The target was a nucleotidyltransferase from Clostridium chromiireducens, possibly a single domain of the enzyme. Its binding site lay mostly on helices, with a few loop residues, and mixed hydrophobic side chains with charged ones. The binder was a nanobody, numbered here sequentially along its chain. Every structure and every effect on binding was computed, and none was measured.

Target sequence: MMDKRLSEKLNDFGKALLRLSEAIDESKDNSKSSTLKDGVIQRFEFCYEMCSKLIKYYLENEGIQEAKSPKSTFREGFKIGIIEDGEAWIDMLNDRNLTS

Starting nanobody: QVQLQESGGGLVQPGGSLRLSCAASGTSLSPLLTGWYRQAPGKERELVASIFLLDSTIYAESVEGRFTISRDNVKNTLYLQMNSLKPEDTAMYYCRDIMRGSWGQGTQVTVSS

This is the structural model for those sequences.
């Protein structure tokens, strides 16, 4: 059962991910544009921060208290199954060439 | 490398229903974000429905209340249940692993009397 605040955070995160995907598509269509590439990086960083905060909120709501940093937050989300495969997550980011 | 195979398209009368399936192989579908897009003749491809973390969903306004996206992580399959179909839903429907940017080949849905 998902509370209203968690549902709102998930909705916002999903929208941010869709906007990131659109930016990536646009950047591939105009591969020489440094402005579009900077936009992709900014949206990726925003998505990463949102994901970390979302997992932290979820873990605290379930009584788990080890979410002190983005890295530890991802590990705890992975341990309880909210992120089923941390390597796949990292591979997806690398496959899209989103990080420099 | 994920490969996506759509099925379940066809010809249906207005008001009818279809259920699209997207079987993934090679690797698991993205645990974060997958969805369905469609492209009608002469139009740009548009997002229809997406599903992400904790099965949270987002729908295009034009299909909300009529379409339902779901997934079966054991079968590695994405679904789109389409009810109350209208002629304007006629399009090629594509499954996408949105996080990886991978596309299926598409399945045609035609709604005509």
């Amino acid at each position: 059962m998902m509370d209203k605040r968690l549902s709102e955070k998930l909705n916002d995160f999903g929208k941010a991910l869709l906007r990131l995907s659109e930016a990536i598509d646009e950047s591939k269509d105009n591969s020489k544009s440094s402005t579009l590439k900077d936009g992709v990086i900014q949206r990726f960083e925003f998505c990463y921060e949102m994901c970390s905060k979302l997992i932290k909120y979820y873990l605290e709501n379930e009584g788990i208290q080890e979410a002190k940093s983005p890295k530890s937050t991802f590990r705890e989300g992975f341990k309880i199954g909210i992120i089923e495969d941390g390597e796949a997550w990292i591979d997806m980011l690398n496959d899209r060439n989103l990080t420099s | 490398q994920v490969q996506l195979q759509e099925s379940g398209g066809g010809l249906v009368q207005p008001g009818g229903s279809l259920r699209l399936s997207c079987a993934a192989s090679g690797t698991s579908l993205s645990p974060l974000l997958t969805g369905w897009y469609r492209q009608a003749p002469g139009k740009e491809r548009e997002l229809v429905a997406s599903i992400f973390l904790l099965d949270s969903t987002i729908y295009a306004e034009s299909v909300e209340g009529r379409f339902t996206i779901s997934r079966d992580n054991v079968k590695n399959t994405l679904y789109l249940q389409m009810n109350s179909l209208k002629p304007e839903d006629t399009a090629m429907y594509y499954c996408r692993d949105i996080m990886r940017g991978s596309w299926g080949q598409g399945t045609q849905v035609t709604v005509s009397s």

Each design was compared with its parent, the best design up to that point. The first had tyrosine in place of Pro31 in CDR1, and predicted affinity was essentially unchanged. Proline had no stable contact, whereas tyrosine reached the target's Asp85. The pose shifted, trading contacts in CDR2, and the starting nanobody remained the parent.

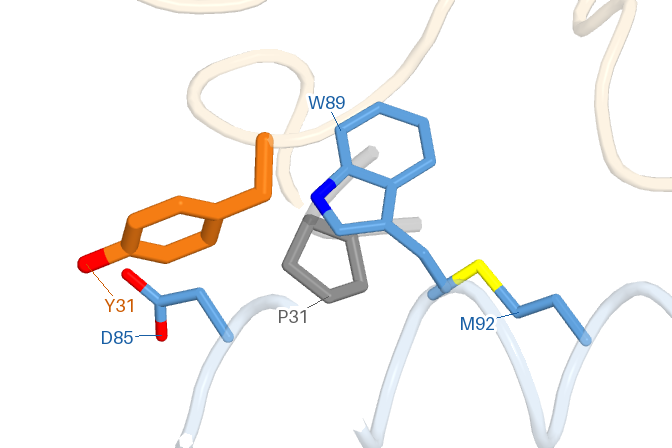
Tyrosine in place of Pro31 near target Asp85, Trp89 and Met92, with the old side chain gray, the new one orange and target residues blue. Throughout, dashed lines are the polar contacts of just the one model drawn; the text follows the consensus of the predictions, so the two can differ.

Lysine in place of Gly101 in CDR3 was predicted to diminish binding. Glycine had only grazed the target's Arg96. A positive charge there might have been repelled, but the complex could not be modelled reliably, leaving the cause uncertain.

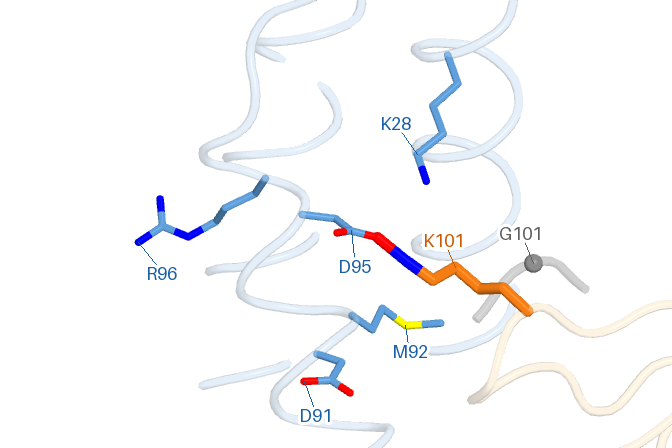
Lysine in place of Gly101, with target Lys28, Asp91 and Arg96.

With lysines in place of Ile58 in CDR2 and Arg100 in CDR3, predicted affinity decreased sharply, and no dependable pose emerged. Isoleucine had rested against the target's Gly14, Lys15 and Leu18, while arginine had made little contact. Replacing a hydrophobic group with a charge beside Lys15 was plausibly costly, although the mutations were not separated.

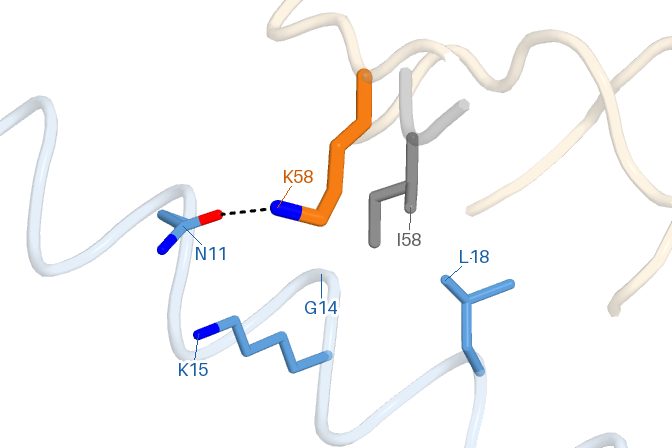
Lysine in place of Ile58, with target Gly14, Lys15 and Leu18.

Valine in place of Leu53 and asparagine in place of Leu54, both in CDR2, were predicted to diminish binding greatly. The leucines had covered the target's Leu10, Phe13 and Tyr58. The new pose was uncertain, but one shorter and one polar side chain probably suited this hydrophobic patch poorly.

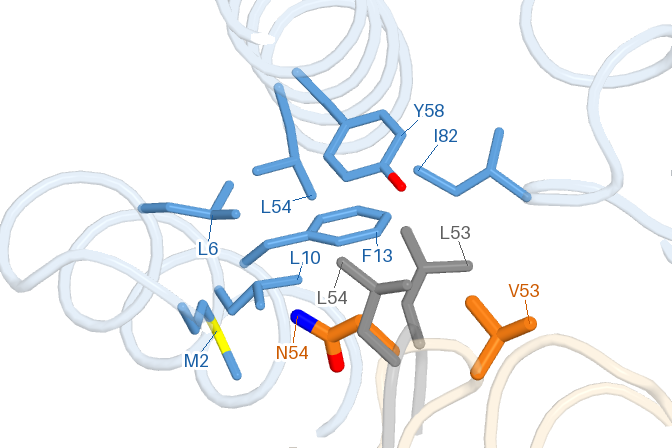
Valine and asparagine in place of Leu53 and Leu54, laid onto the parent's pose near target Leu10, Phe13 and Tyr58.

The next design had isoleucine in place of Leu33 in CDR1 and arginine in place of Ser56 in CDR2. Predicted affinity decreased, without a trustworthy pose. Leu33 had touched the target's Leu17 and Leu18, and Ser56 its Leu10, so either altered branching or a charge beside a leucine could have been responsible.

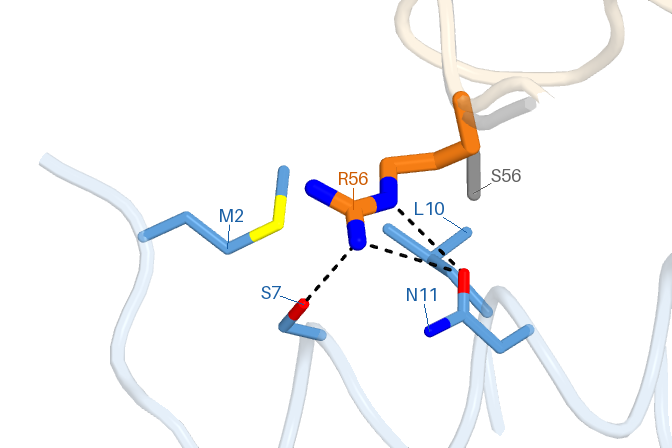
Arginine in place of Ser56, with target Met2, Ser7, Leu10 and Asn11.

Isoleucine in place of Leu53, together with tyrosine in place of Ser56, was predicted to boost binding. Isoleucine kept the contacts with the target's Leu10 and Phe13 and added its Leu54 and Ile83. Where serine had met only Leu10, tyrosine also spread over the target's Met2, Ser7 and Asn11, hydrogen bonding to Asn11. Broader coverage at both positions probably helped, and this design became the parent.

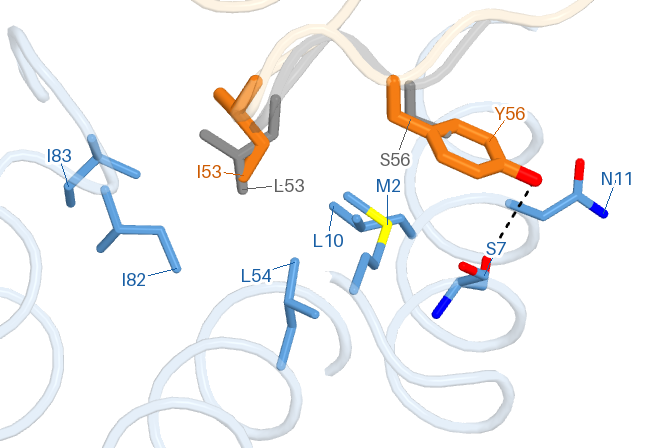
Isoleucine and tyrosine in place of Leu53 and Ser56, with target Met2, Leu10, Asn11 and Ile83.

Glycine in place of Ser30 in CDR1 and asparagine in place of Leu54 gave a large decrease in predicted affinity and no reliable pose. Serine had lacked a stable contact, whereas leucine had sat against the target's Leu10, Tyr58 and Ile82. Suspicion therefore fell again on the polar asparagine, though it was not tested alone.

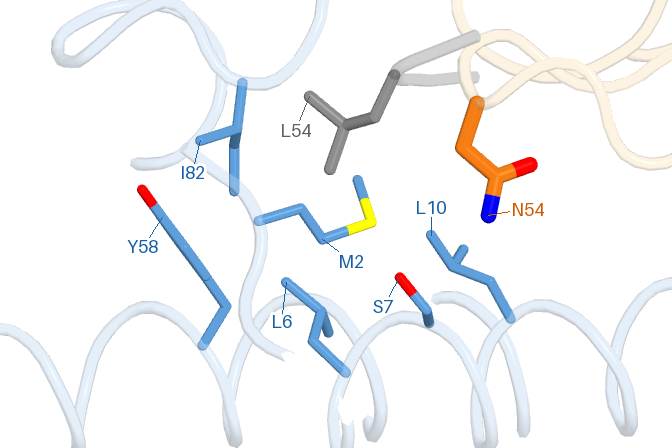
Asparagine in place of Leu54, with target Leu10, Tyr58 and Ile82.

Predicted affinity increased with leucine in place of Phe52 in CDR2. Both side chains touched the target's Leu10, Phe13 and Gly14, so local contacts did not explain the gain. The smaller residue may have let the nanobody settle differently: its Pro31 reached the target's Ile83, its Leu54 reached Leu6, and its Arg100 formed a salt bridge with Glu84. The mutation was carried forward.

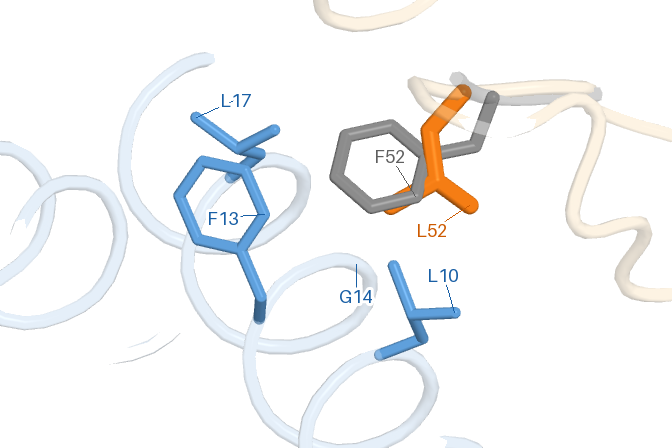
Leucine in place of Phe52, with target Leu10, Phe13 and Gly14.

Glycine in place of Leu32 in CDR1 and valine in place of Ile53 were predicted to diminish binding severely. Leucine had contacted the target's Phe13 and Trp89, and isoleucine its Leu10 and Phe13. No convincing pose was found, but both mutations removed hydrophobic bulk and presumably left the surface around Phe13 poorly covered.

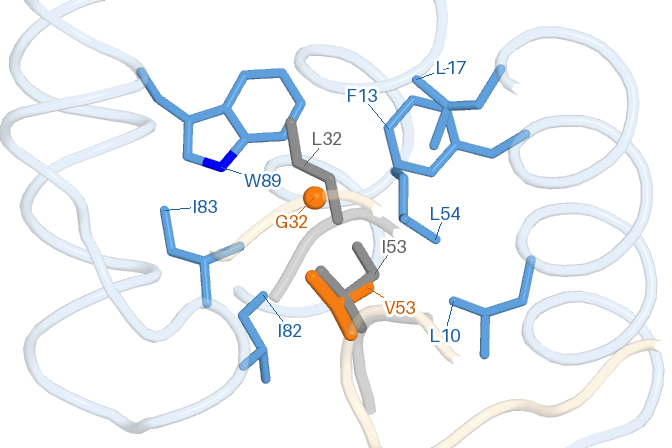
Glycine and valine in place of Leu32 and Ile53, with target Leu10, Phe13 and Trp89.

Proline in place of Leu32, with methionine in place of Ile98 in CDR3, decreased predicted affinity. Proline still met the target's Phe13 and Trp89 and added Leu17. Methionine, however, only brushed the target's Leu18, where isoleucine had packed, and the backbone hydrogen bonds to the target's Arg96 vanished, as did the Glu84 salt bridge. A disturbed CDR3 may have caused the loss.

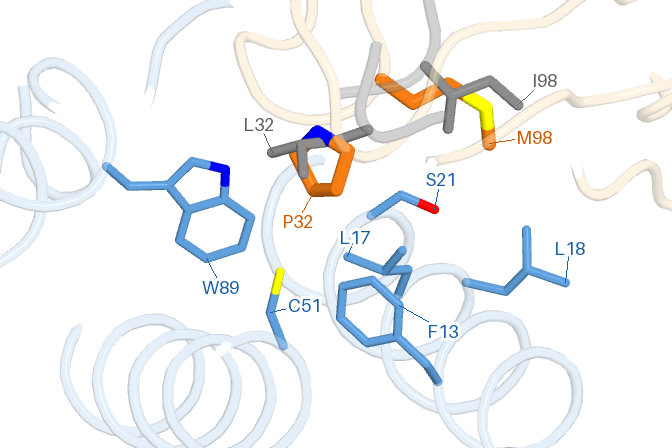
Proline and methionine in place of Leu32 and Ile98, with target Phe13, Leu18 and Trp89.

Another design combined tyrosine in place of Leu32, asparagine in place of Thr34 and arginine in place of Gly101. Predicted affinity increased. Tyrosine retained the target's Phe13 and Trp89, added Cys51, Ile83, Glu84 and Ala88, and hydrogen bonded to Glu84 and Trp89. Position 34 made no stable contact before or after. Arginine reached far beyond glycine, lying against the target's Ile24 and Met92, hydrogen bonding to Ser21 and taking over the Asp25 salt bridge from the nanobody's Arg96, despite the like charge of the target's Lys28 nearby. No mutation could be credited alone, and all three entered the new parent.

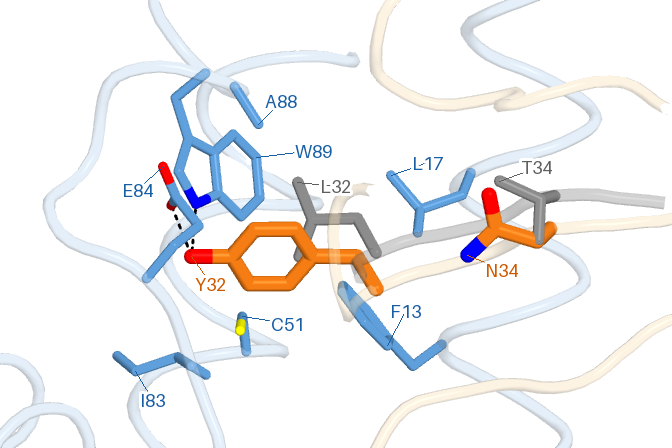
Tyrosine and asparagine in place of Leu32 and Thr34, with target Phe13, Glu84 and Trp89.

Histidine in place of Tyr56 left predicted affinity about the same. Its smaller ring still covered the target's Met2, Ser7 and Leu10 and hydrogen bonded to Asn11, apparently doing much the same job. The parent kept tyrosine.

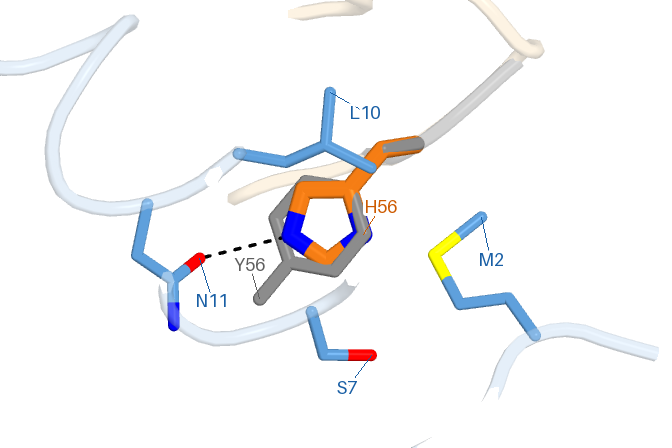
Histidine in place of Tyr56, with target Met2, Ser7, Leu10 and Asn11.

Phenylalanine in place of Tyr32 and glycine in place of Arg101 were predicted to diminish binding. Lacking the hydroxyl, phenylalanine lost both hydrogen bonds and touched only the target's Phe13, Trp89 and Met92. Glycine held none of arginine's contacts, although the nanobody's Arg96 recovered the salt bridge to the target's Asp25. The hydroxyl, the long side chain or both evidently mattered.

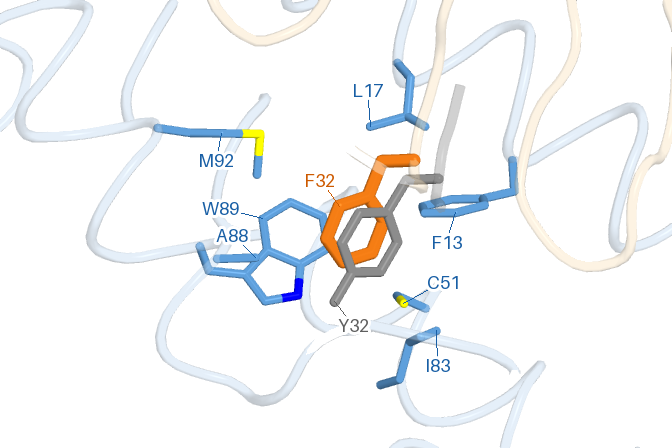
Phenylalanine in place of Tyr32, with target Phe13, Trp89 and Met92.

Predicted affinity hardly moved with phenylalanine in place of Tyr56. The ring lay against the same target residues, Met2, Ser7, Leu10 and Asn11, suggesting that the hydroxyl was dispensable here. The parent was unchanged.

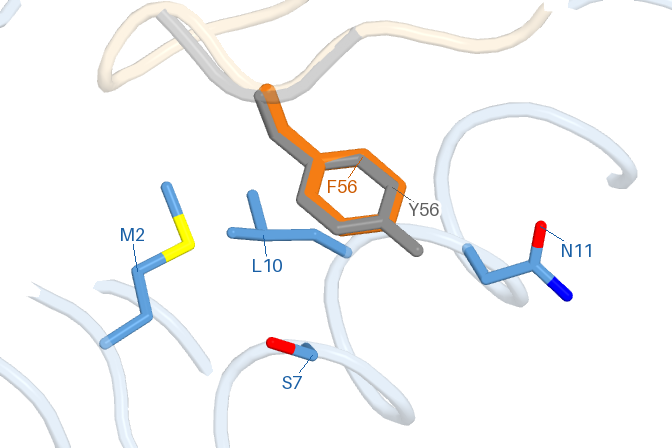
Phenylalanine in place of Tyr56, with target Met2, Ser7, Leu10 and Asn11.

Lysine in place of Tyr56 was predicted to diminish binding greatly, and its pose could not be established. Since all three rings had performed alike, the surface around the target's Met2 and Leu10 seemed to prefer a flat side chain to a flexible, charged one.

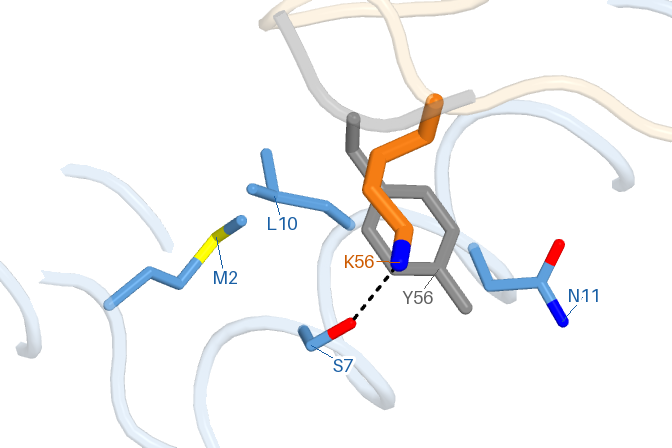
Lysine in place of Tyr56, with target Met2, Ser7, Leu10 and Asn11.

With alanine in place of Leu54, predicted affinity decreased steeply and the pose became unreliable. Leucine had bridged the target's Leu6, Tyr58 and Ile82, which a methyl group probably could not do. This single mutation showed how much the prediction depended on position 54.

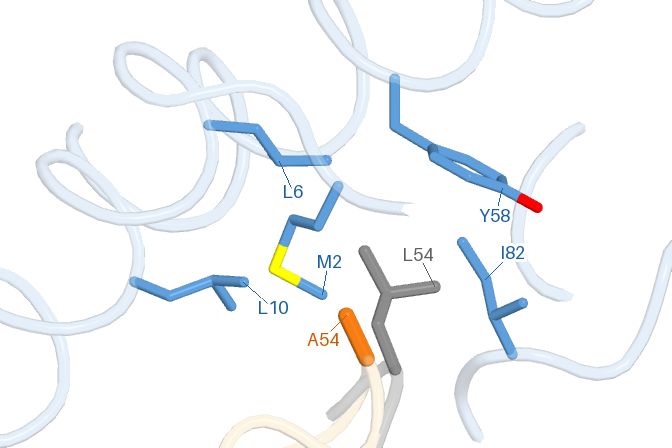
Alanine in place of Leu54, laid onto the parent's pose near target Leu6, Tyr58 and Ile82.

Lysine in place of Arg101 made no appreciable difference to predicted affinity. It left the target's Ser21 and Asp25, stayed against Met92 and hydrogen bonded to the backbone of Asp91, Met92 and Asn94. The nanobody's Arg96 paired with Asp25 again, perhaps compensating. Arginine was retained, but the earlier loss with lysine here now appeared to depend on the surrounding sequence.

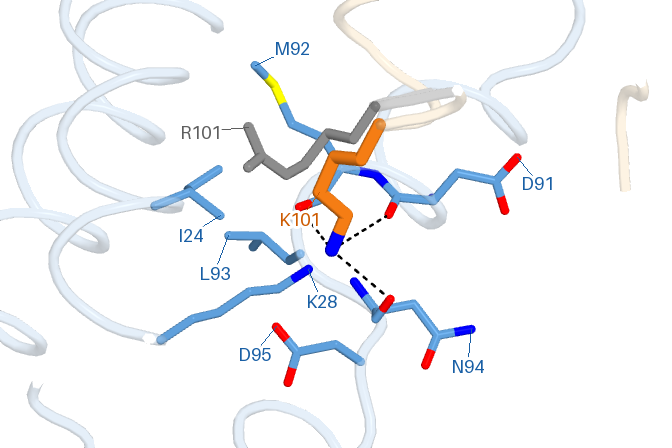
Lysine in place of Arg101, with target Asp91, Met92 and Asn94.

Methionine in place of Leu33 and leucine in place of Ile53 were predicted to boost binding. Methionine kept the target's Leu17 and Leu18 and added Gly14, where its flexible chain may have fitted over the flat surface left by glycine. Position 53 exchanged packing against the target's Ile55 and Ile83 for light contacts around Leu10 and Phe13, and hydrogen bonds to Ser21 were lost elsewhere. The contacts thus explained the gain only partly. This design became the parent.

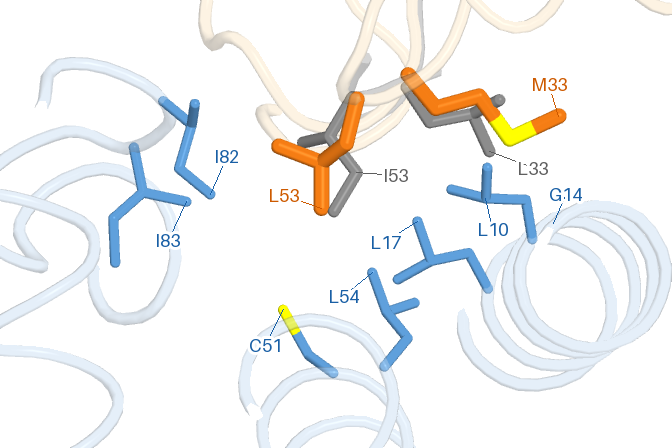
Methionine and leucine in place of Leu33 and Ile53, with target Leu10, Gly14, Leu17 and Ile83.

Methionine in place of Leu53, tryptophan in place of Leu54 and histidine in place of Arg100 produced a large decrease in predicted affinity. Methionine packed more fully around the target's Phe13, and tryptophan added contacts and a hydrogen bond to the backbone of its Ile82. Histidine, however, lost arginine's salt bridges to the target's Glu87 and Asp91, and the nanobody's Tyr32 lost its hydrogen bond to Glu84. The missing charge, or displacement by the bulky tryptophan, may have outweighed the extra packing.

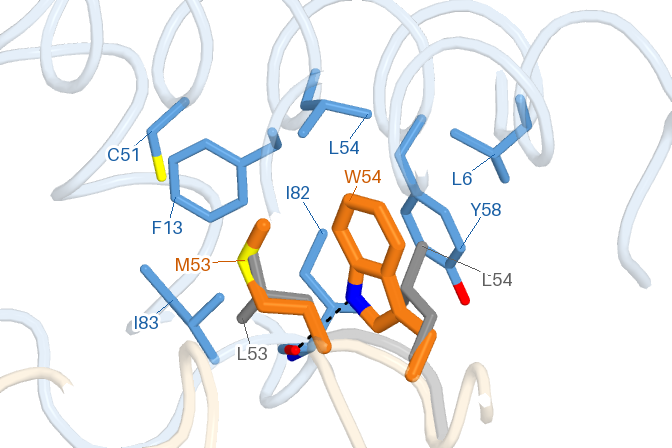
Methionine and tryptophan in place of Leu53 and Leu54, with target Leu6, Phe13, Tyr58 and Ile82.

The best design overall carried Tyr32, Met33, Asn34, Leu52, Tyr56 and Arg101, with position 53 back at leucine. Its interface was modelled with confidence, and its predicted affinity was far higher than that of the starting nanobody.

Final nanobody: QVQLQESGGGLVQPGGSLRLSCAASGTSLSPYMNGWYRQAPGKERELVASILLLDYTIYAESVEGRFTISRDNVKNTLYLQMNSLKPEDTAMYYCRDIMRRSWGQGTQVTVSS

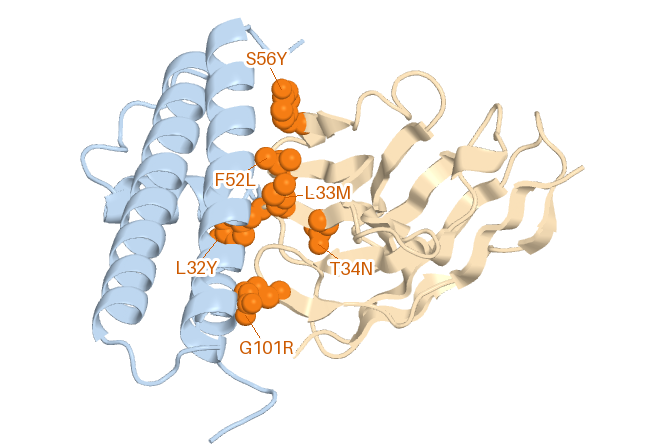
The final complex, with the target pale blue, the nanobody pale orange and side chains that differ from the start as orange spheres.

For this target, the predictions favored broad hydrophobic coverage bordered by polar contacts. In CDR1, that meant tyrosine at position 32, packing and hydrogen bonding among the target's Phe13, Glu84 and Trp89, and a hydrophobic residue such as methionine at 33 over its Leu17 and Leu18. In CDR2, they favored leucine over phenylalanine at 52, leucine or isoleucine at 53, leucine at 54 against the target's Leu6, Tyr58 and Ile82, and an aromatic ring at 56 over its Met2 and Leu10. In CDR3, Ile98 and Met99 extended the hydrophobic surface, Arg100 paired with the target's Glu87 and Asp91, and position 101 accepted arginine or lysine in the improved background.

The predictions most clearly disfavored alanine at 54 and lysine at 56. Combined mutations also argued, less directly, against shrinking positions 32 and 53, a polar or very bulky residue at 54, a charge at 58 and replacement of Arg100. Added contacts alone did not guarantee higher predicted affinity.